# A nanobody against a nucleoside triphosphate pyrophosphatase

The target is the nucleoside triphosphate pyrophosphatase of Litorivicinus lipolyticus: MSITILGQWVLASGSKHRAKQLAAAGIQAALMPPHCDEALIAGEAPHARALRLAEAKAREVATRAGPGAIVIAGDQVAHAAGNILRKPASIASACDQLAAASGRWVSFESAVAIHINGQCQHALTLTRVKFRTLTATLIDRYVNAEMPLDAAGSFYSEAVGGWLVDRIESEDPSALIGLPMLALGRLLRDAGVDPIARLPD

The starting nanobody, numbered sequentially along its chain: QVKLEESGGGLVQAGGSLRLSCAASGRTFDIIIVGWFRQTPGKERELVAAIDWDDGTPHYADSVKGRFTISRDNAKSTVYLQMNSLKPEDTAVYYCAASLVGEIGAYWGPGTQVTVSS

Folding the sequences together gives this model.
Amino acid sequence: MSITILGQWVLASGSKHRAKQLAAAGIQAALMPPHCDEALIAGEAPHARALRLAEAKAREVATRAGPGAIVIAGDQVAHAAGNILRKPASIASACDQLAAASGRWVSFESAVAIHINGQCQHALTLTRVKFRTLTATLIDRYVNAEMPLDAAGSFYSEAVGGWLVDRIESEDPSALIGLPMLALGRLLRDAGVDPIARLPD
Amino acid sequence: QVKLEESGGGLVQAGGSLRLSCAASGRTFDIIIVGWFRQTPGKERELVAAIDWDDGTPHYADSVKGRFTISRDNAKSTVYLQMNSLKPEDTAVYYCAASLVGEIGAYWGPGTQVTVSS
Repeated sequence: MSITILGQWVLASGSKHRAKQLAAAGIQAALMPPHCDEALIAGEAPHARALRLAEAKAREVATRAGPGAIVIAGDQVAHAAGNILRKPASIASACDQLAAASGRWVSFESAVAIHINGQCQHALTLTRVKFRTLTATLIDRYVNAEMPLDAAGSFYSEAVGGWLVDRIESEDPSALIGLPMLALGRLLRDAGVDPIARLPD
Repeated sequence: QVKLEESGGGLVQAGGSLRLSCAASGRTFDIIIVGWFRQTPGKERELVAAIDWDDGTPHYADSVKGRFTISRDNAKSTVYLQMNSLKPEDTAVYYCAASLVGEIGAYWGPGTQVTVSS
């Protein structure tokens, strides 16, 4: 059973995590993976990258989604000590990323963008995660258990990954999962497509 | 609930090749990562290769890089592990495992024996 919020919803992402977040909130979206160049730009701040990519994804998918579509896009950039953390290239890289995070803060810039009727708006939510001290043995057990290989920073915060963390600082607990749902709600309300006003009769 | 079934194991001489298959059924649309693990007696289970279900990006352990290739056929809900240049050290029970979005832990197959003779 689920409630379906009215609208021509399109998610500009291939992320099942993001799709599941929207579905749980009553938004059934057509998934349209974006075609965008995600190469790093020299000197670009992590937050600026997250916003730029979220907007680029929303705009690209909007060219294909048709009139009346409400396009939602996201991008999340993990960074620590001045460096952007990317999805690991190997199992060993995943372990190295977690070892580097041991006992330290890692920041996650979670951007969301919407595109409606030729207009694009975006917003950003910062989450800071303090990792506990992690030994090589703990890291190996975690990576083998969850295979967090599609995640920048090699870490899923919600499930077993929560046991690796000492502290989380965020205004929005949903942001780290994939989409900052509070920020999304503000964008939608400001754009005149408030989800609660679109509940079926 | 996802059910996984491995096949393709067996006995092979050193230097030979085998192709393992992992067929998934059930909630296959929810799969995000499929991994191949191996376990030898007296040792912990080792993740040797994994593949992103959606975009096909492979990941390998250093011990198998260049010799093993993981691939997927989403139409058949099947993941393959092509194992070339096999060594006696590759002898193990090989398990496939699938992680699903929003679920804790992985679904595991029953395993298939690979034996590499010298």

All structures and outcomes here are computed predictions, and none has been tested experimentally.

## Around the target's K16 and M147

The first variant combines D54I in CDR2 with G102Y in CDR3. D54 forms a salt bridge with the target's K16, while G102 grazes its K20. The variant scores far below the starting design, our initial reference, and cannot be placed reliably. Isoleucine cannot pair with lysine's charge, and tyrosine may be too bulky for a glycine's position.

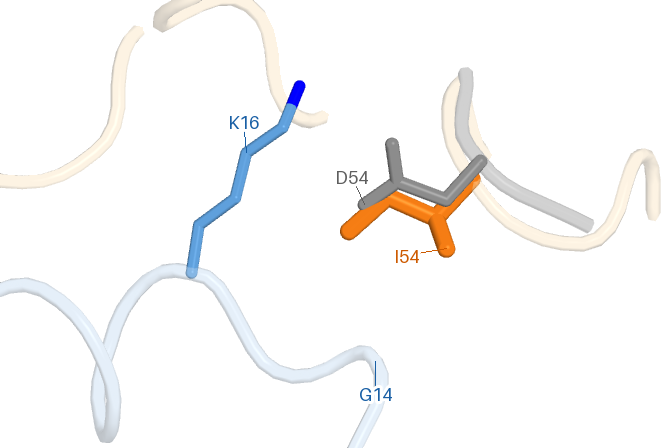
D54I laid onto the reference pose near G14 and K16, with the old side chain gray, the new one orange and target residues blue. Each close-up shows one of several predicted models, with close polar atoms joined by dashes; the text goes by what most predictions agree on, which may be fewer bonds.

Next come I33K and V101Q. In CDR1, I33 rests against the target's M147; in CDR3, V101 lies against its K16, H17 and K20. Predicted binding is much weaker, with no dependable pose. Both changes put polar groups where a hydrocarbon side chain made contact, which may spoil the packing.

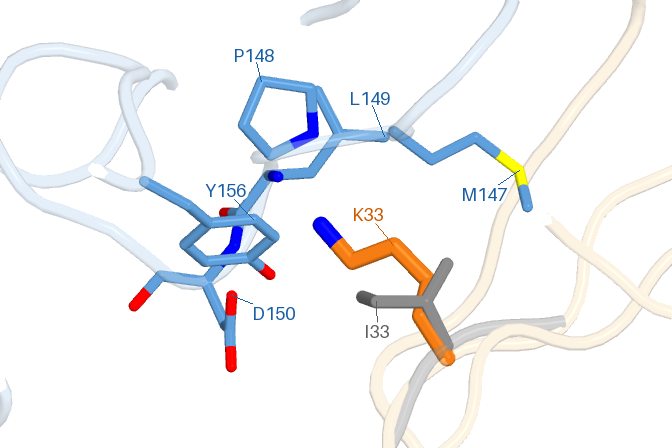
I33K overlaid on the reference pose, with target residues M147, L149, D150 and Y156.

W53Y and H59L both alter CDR2. W53 only brushes the target's K16, whereas H59 hydrogen-bonds to the backbone of its P88 and contacts A89, S90 and L149. This pair comes out far behind in the prediction, its position uncertain. Leucine's inability to make that hydrogen bond is one plausible cause.

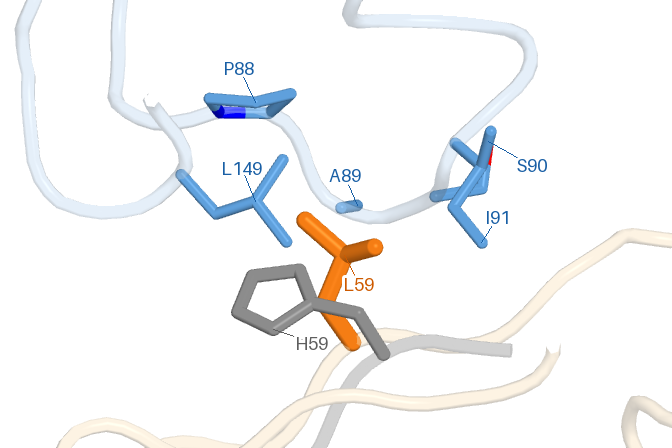
H59L beside the target's P88, A89, S90 and L149.

V101E and I104L change the valine facing the target's K16, H17 and K20, and a CDR3 isoleucine just reaching its A159 and V160. The variant scores far below the reference and finds no settled orientation. Glutamate might seem suited to nearby lysines, but their stems are hydrocarbon and may favor valine.

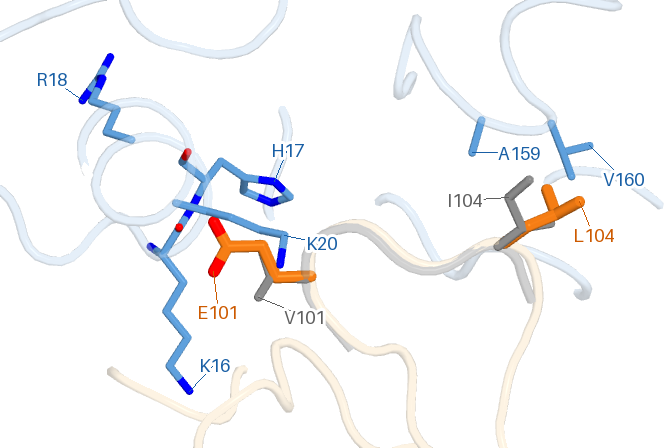
V101E and I104L on the reference pose, with the target's K16, H17, K20, A159 and V160.

D30Y replaces a CDR1 residue at the fringe of the target's K16, and S99E a CDR3 serine in light contact with its E146 and M147. Predicted binding weakens sharply, and the docking is unreliable. The new glutamate could be repelled by the target's E146 and D150.

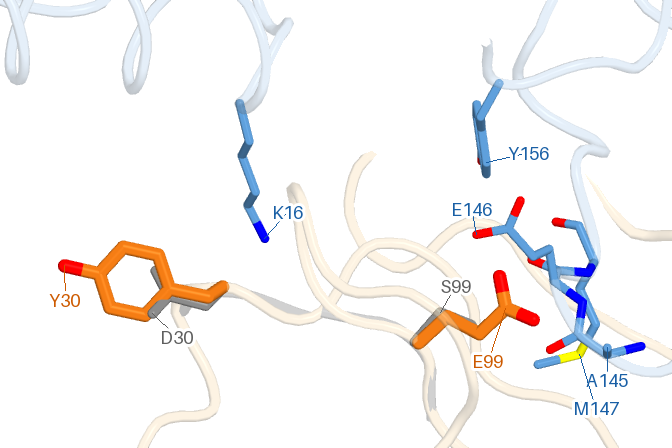
D30Y and S99E on the reference pose, near the target's K16, E146 and M147.

I32L alters a CDR1 residue lying against the target's K16, while I104V trims the side chain skimming its A159 and V160. The pair comes out ahead in the prediction and becomes the reference. L32 keeps the K16 contact, and V104 now sits against A159. A closer fit is plausible, though either change could be responsible.

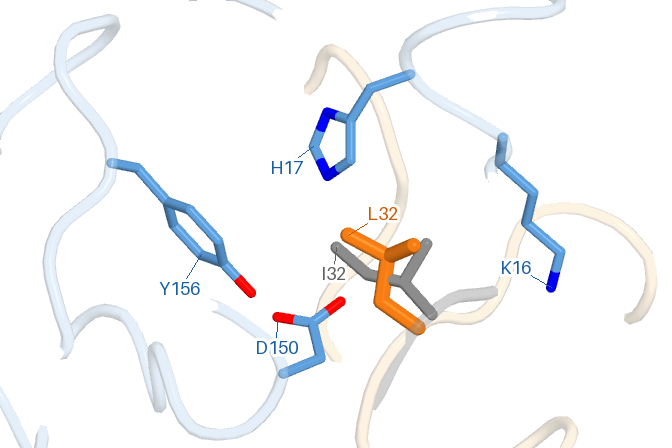
I32L with the target's K16, H17, D150 and Y156.

## The binder's glycines and the surface facing M147

G35I and G102L each replace a glycine. G35, in CDR1, is just within reach of the target's M147, and G102 now has no stable contact. The result scores far below the reference, without a trustworthy pose. Branched side chains may crowd these positions or restrict backbone shapes that glycine allows.

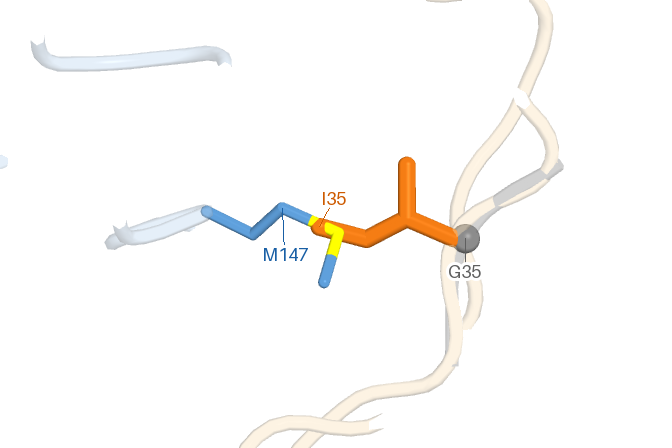
G35I on the reference pose, next to the target's M147.

In CDR3, A97V enlarges a residue grazing the target's M147, and S99D charges the serine near its E146 and M147. Predicted binding is far weaker, and no clear complex emerges. Like glutamate earlier, aspartate may suffer from its acidic surroundings, although valine could also crowd the methionine.

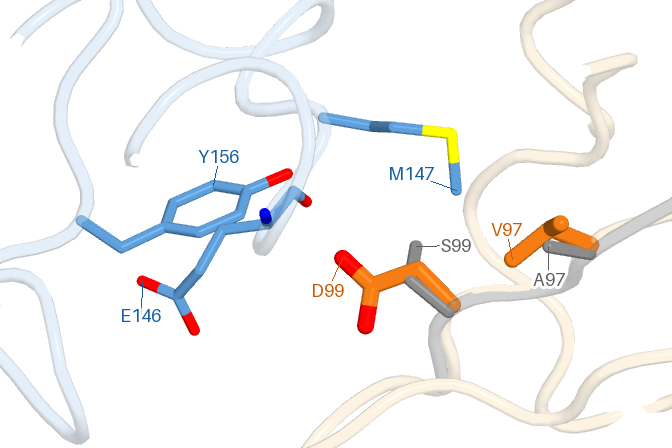
A97V and S99D on the reference pose, with the target's E146, M147 and Y156.

I33L comes with A98G in CDR3. I33 currently contacts the target's M147 and D150, while A98 only brushes M147. The variant falls far behind in the prediction, with uncertain placement. Leucine's different branching may fit poorly, or glycine may loosen the base of the loop.

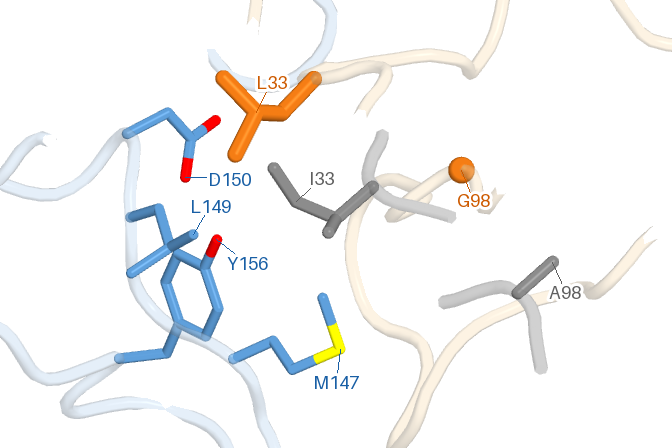
I33L and A98G near the target's M147, L149, D150 and Y156.

G35L and G102A return to the glycine near the target's M147 and the one without a stable contact. This variant scores far below the reference and lacks a convincing pose. Even with a small residue at 102 the pairing fares badly, so the trouble may be bulk at 35, a need for glycine at 102, or both.

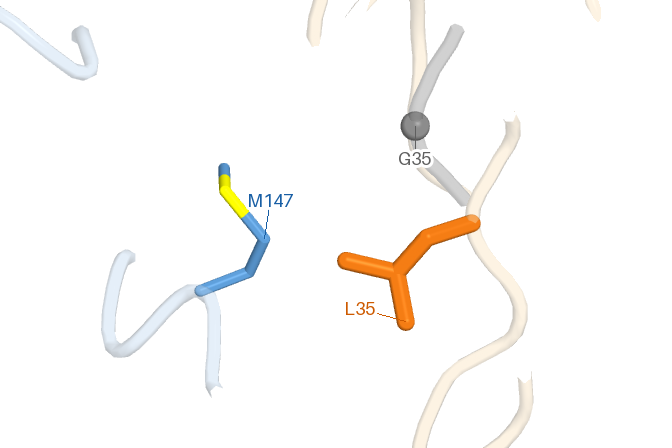
G35L beside the target's M147.

## The target's K16 helix and P88 loop

W53L shrinks the tryptophan at the edge of the target's K16, and V101E again replaces the valine against its K16, H17 and K20. Predicted binding is much weaker, and the orientation is doubtful. Lost packing at 101 could contribute, but W53 may also support its own loop.

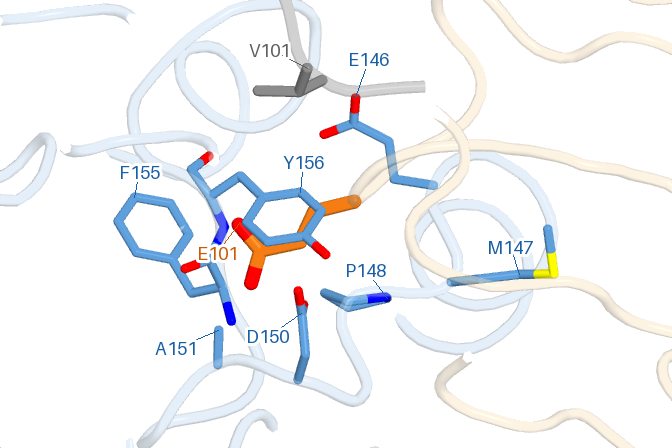
V101E overlaid on the reference pose, with target residues including E146, M147, D150 and Y156.

V101E is then paired with V104L, changing the binder's contacts with that helix and with the target's A159. The variant comes out far behind in the prediction, again without a reliable pose. It repeats an earlier combination, now with L32 present. Glutamate at 101 is a recurring suspect, though never tested alone.

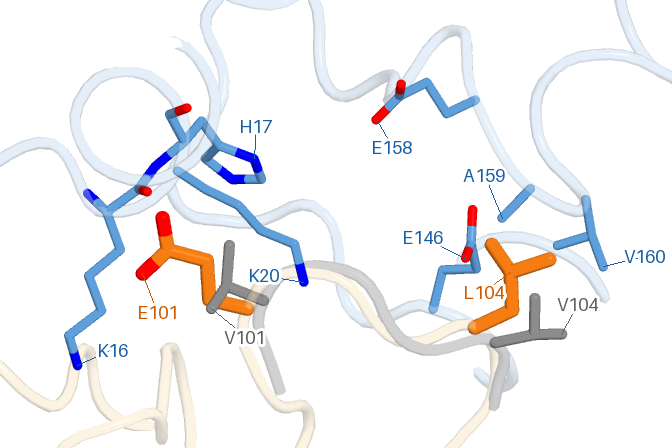
V101E and V104L on the reference pose, near the target's K16, H17, K20 and A159.

H59R replaces the histidine bonded to the target's P88 backbone, and V104T adds a hydroxyl to the residue against its A159. Together they score above the reference and are carried forward. R59 hydrogen-bonds to the backbones of both P88 and L149, keeping contact with S90 but not A89, while T104 still meets A159. Arginine's reach and multiple donors probably suit these carbonyls, but threonine may share the credit.

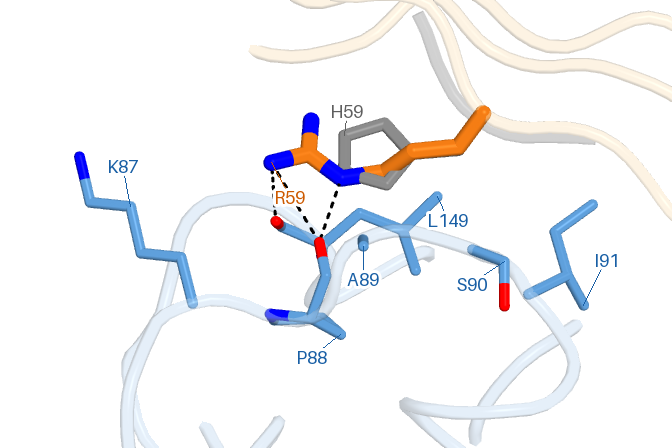
H59R among the target's P88, A89, S90 and L149.

## CDR3 and the target's E146 region

I31W changes a CDR1 residue with a backbone hydrogen bond to the target's K16, and S99W the serine near its E146 and M147. Predicted binding drops steeply, with no dependable placement. Either large ring could push the surfaces apart.

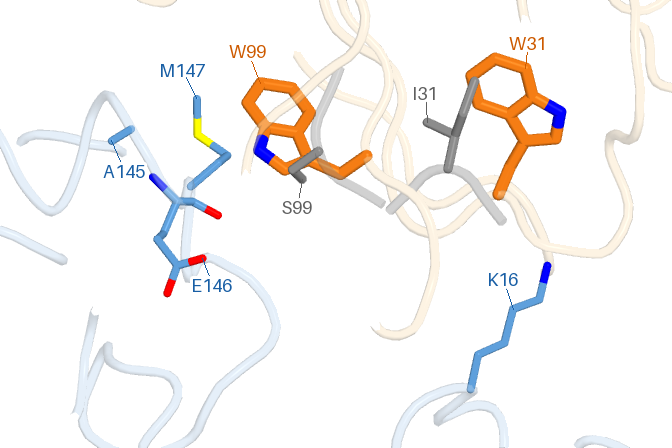
I31W and S99W with the target's K16, A145, E146 and M147.

R59H reverts the arginine bonded to the target's P88 and L149 backbones, while S99R lengthens the serine beside its E146 and M147. The variant scores about level with the reference, which stays. H59 regains the A89 contact but loses the hydrogen bond to L149. R99 forms a salt bridge with the target's D150 and hydrogen-bonds to its Y156 and the E146 backbone. A gain at 99 may offset a loss at 59.

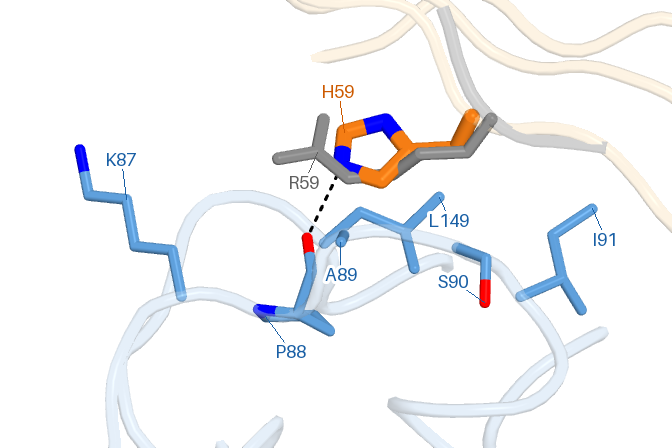
R59H beside the target's P88, A89, S90 and L149.

F29V alters a CDR1 residue whose backbone bonds to the target's K16, and S99D again puts an acid near its E146. The pair scores far below the reference and cannot be positioned with confidence. Charge repulsion fits the other results at 99, though losing phenylalanine could also reshape CDR1.

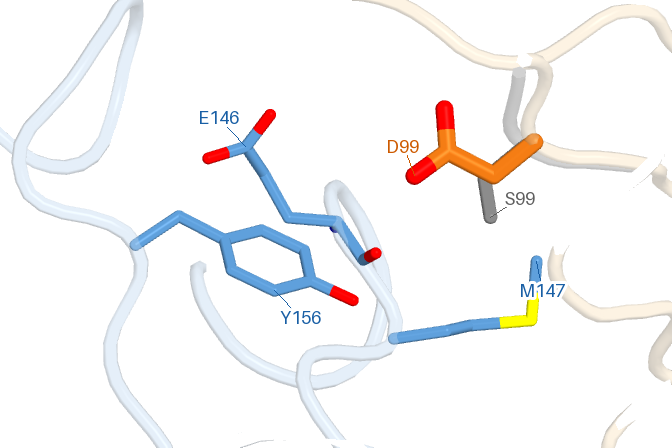
S99D on the reference pose, with the target's E146, M147 and Y156.

S99N and A106L change CDR3 residues that only skim the target, the serine at E146 and M147 and the alanine at A145 and M147. Predicted binding is stronger, and both are kept. N99 hydrogen-bonds to the target's Y156 and to its E146 and M147 backbones, while L106 nestles against A145, E146 and M147. The binder's I33 also gains contact with L149, and its D52 no longer sits near the like charge of D150. The neutral amide probably suits this acidic patch while leucine fills space, but their contributions cannot be separated.

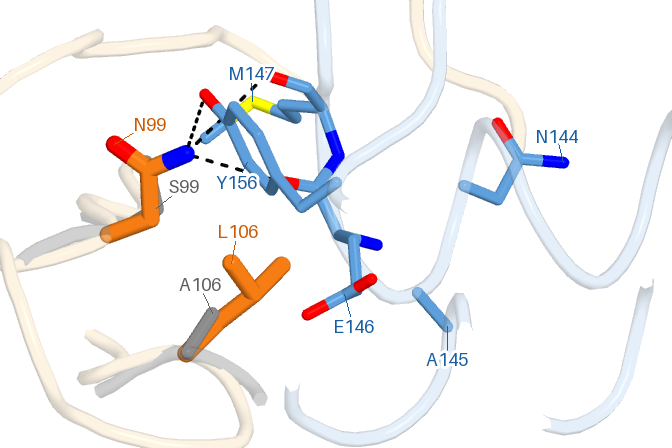
S99N and A106L against the target's A145, E146, M147 and Y156.

## What this target wants from a binder

The best design carries I32L, H59R, S99N, V104T and A106L. It scores far above the start, with a confidently predicted interface.

Its sequence: QVKLEESGGGLVQAGGSLRLSCAASGRTFDILIVGWFRQTPGKERELVAAIDWDDGTPRYADSVKGRFTISRDNAKSTVYLQMNSLKPEDTAVYYCAANLVGETGLYWGPGTQVTVSS

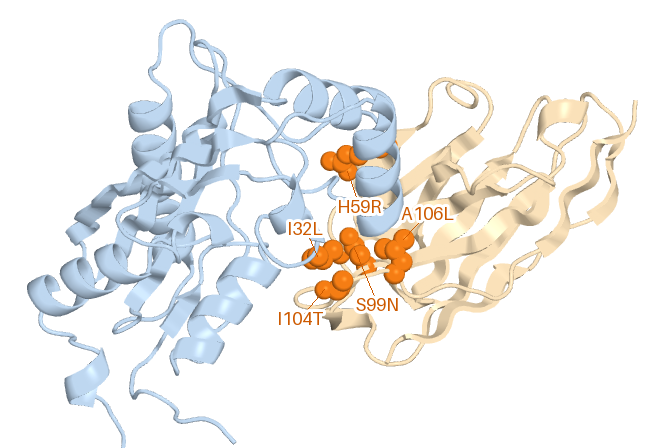
The final complex, with the target pale blue, the binder pale orange and side chains that differ from the start as orange spheres.

The predictions favor a hydrophobic surround for the target's M147, supplied by the binder's I33, F37, L47 and L106. The target's K16 takes backbone hydrogen bonds from F29 and I31, nonpolar contact from L32 and V101, and a salt bridge from D54. The framework also contributes, with E44 pairing with the target's R141 and Y60 bonding backbone to backbone with its I91.

For the target's exposed backbone, the predictions favor hydrogen-bond donors: arginine at binder position 59 for P88 and L149, and asparagine at 99 for E146 and M147. At 104, the compact valine and threonine both appear in improved designs.

They disfavor variants with acids or tryptophan at 99, polar residues at 101, or replacements for I33, W53, G35 and G102. Because every change came with a partner, these preferences remain inferences from pairs.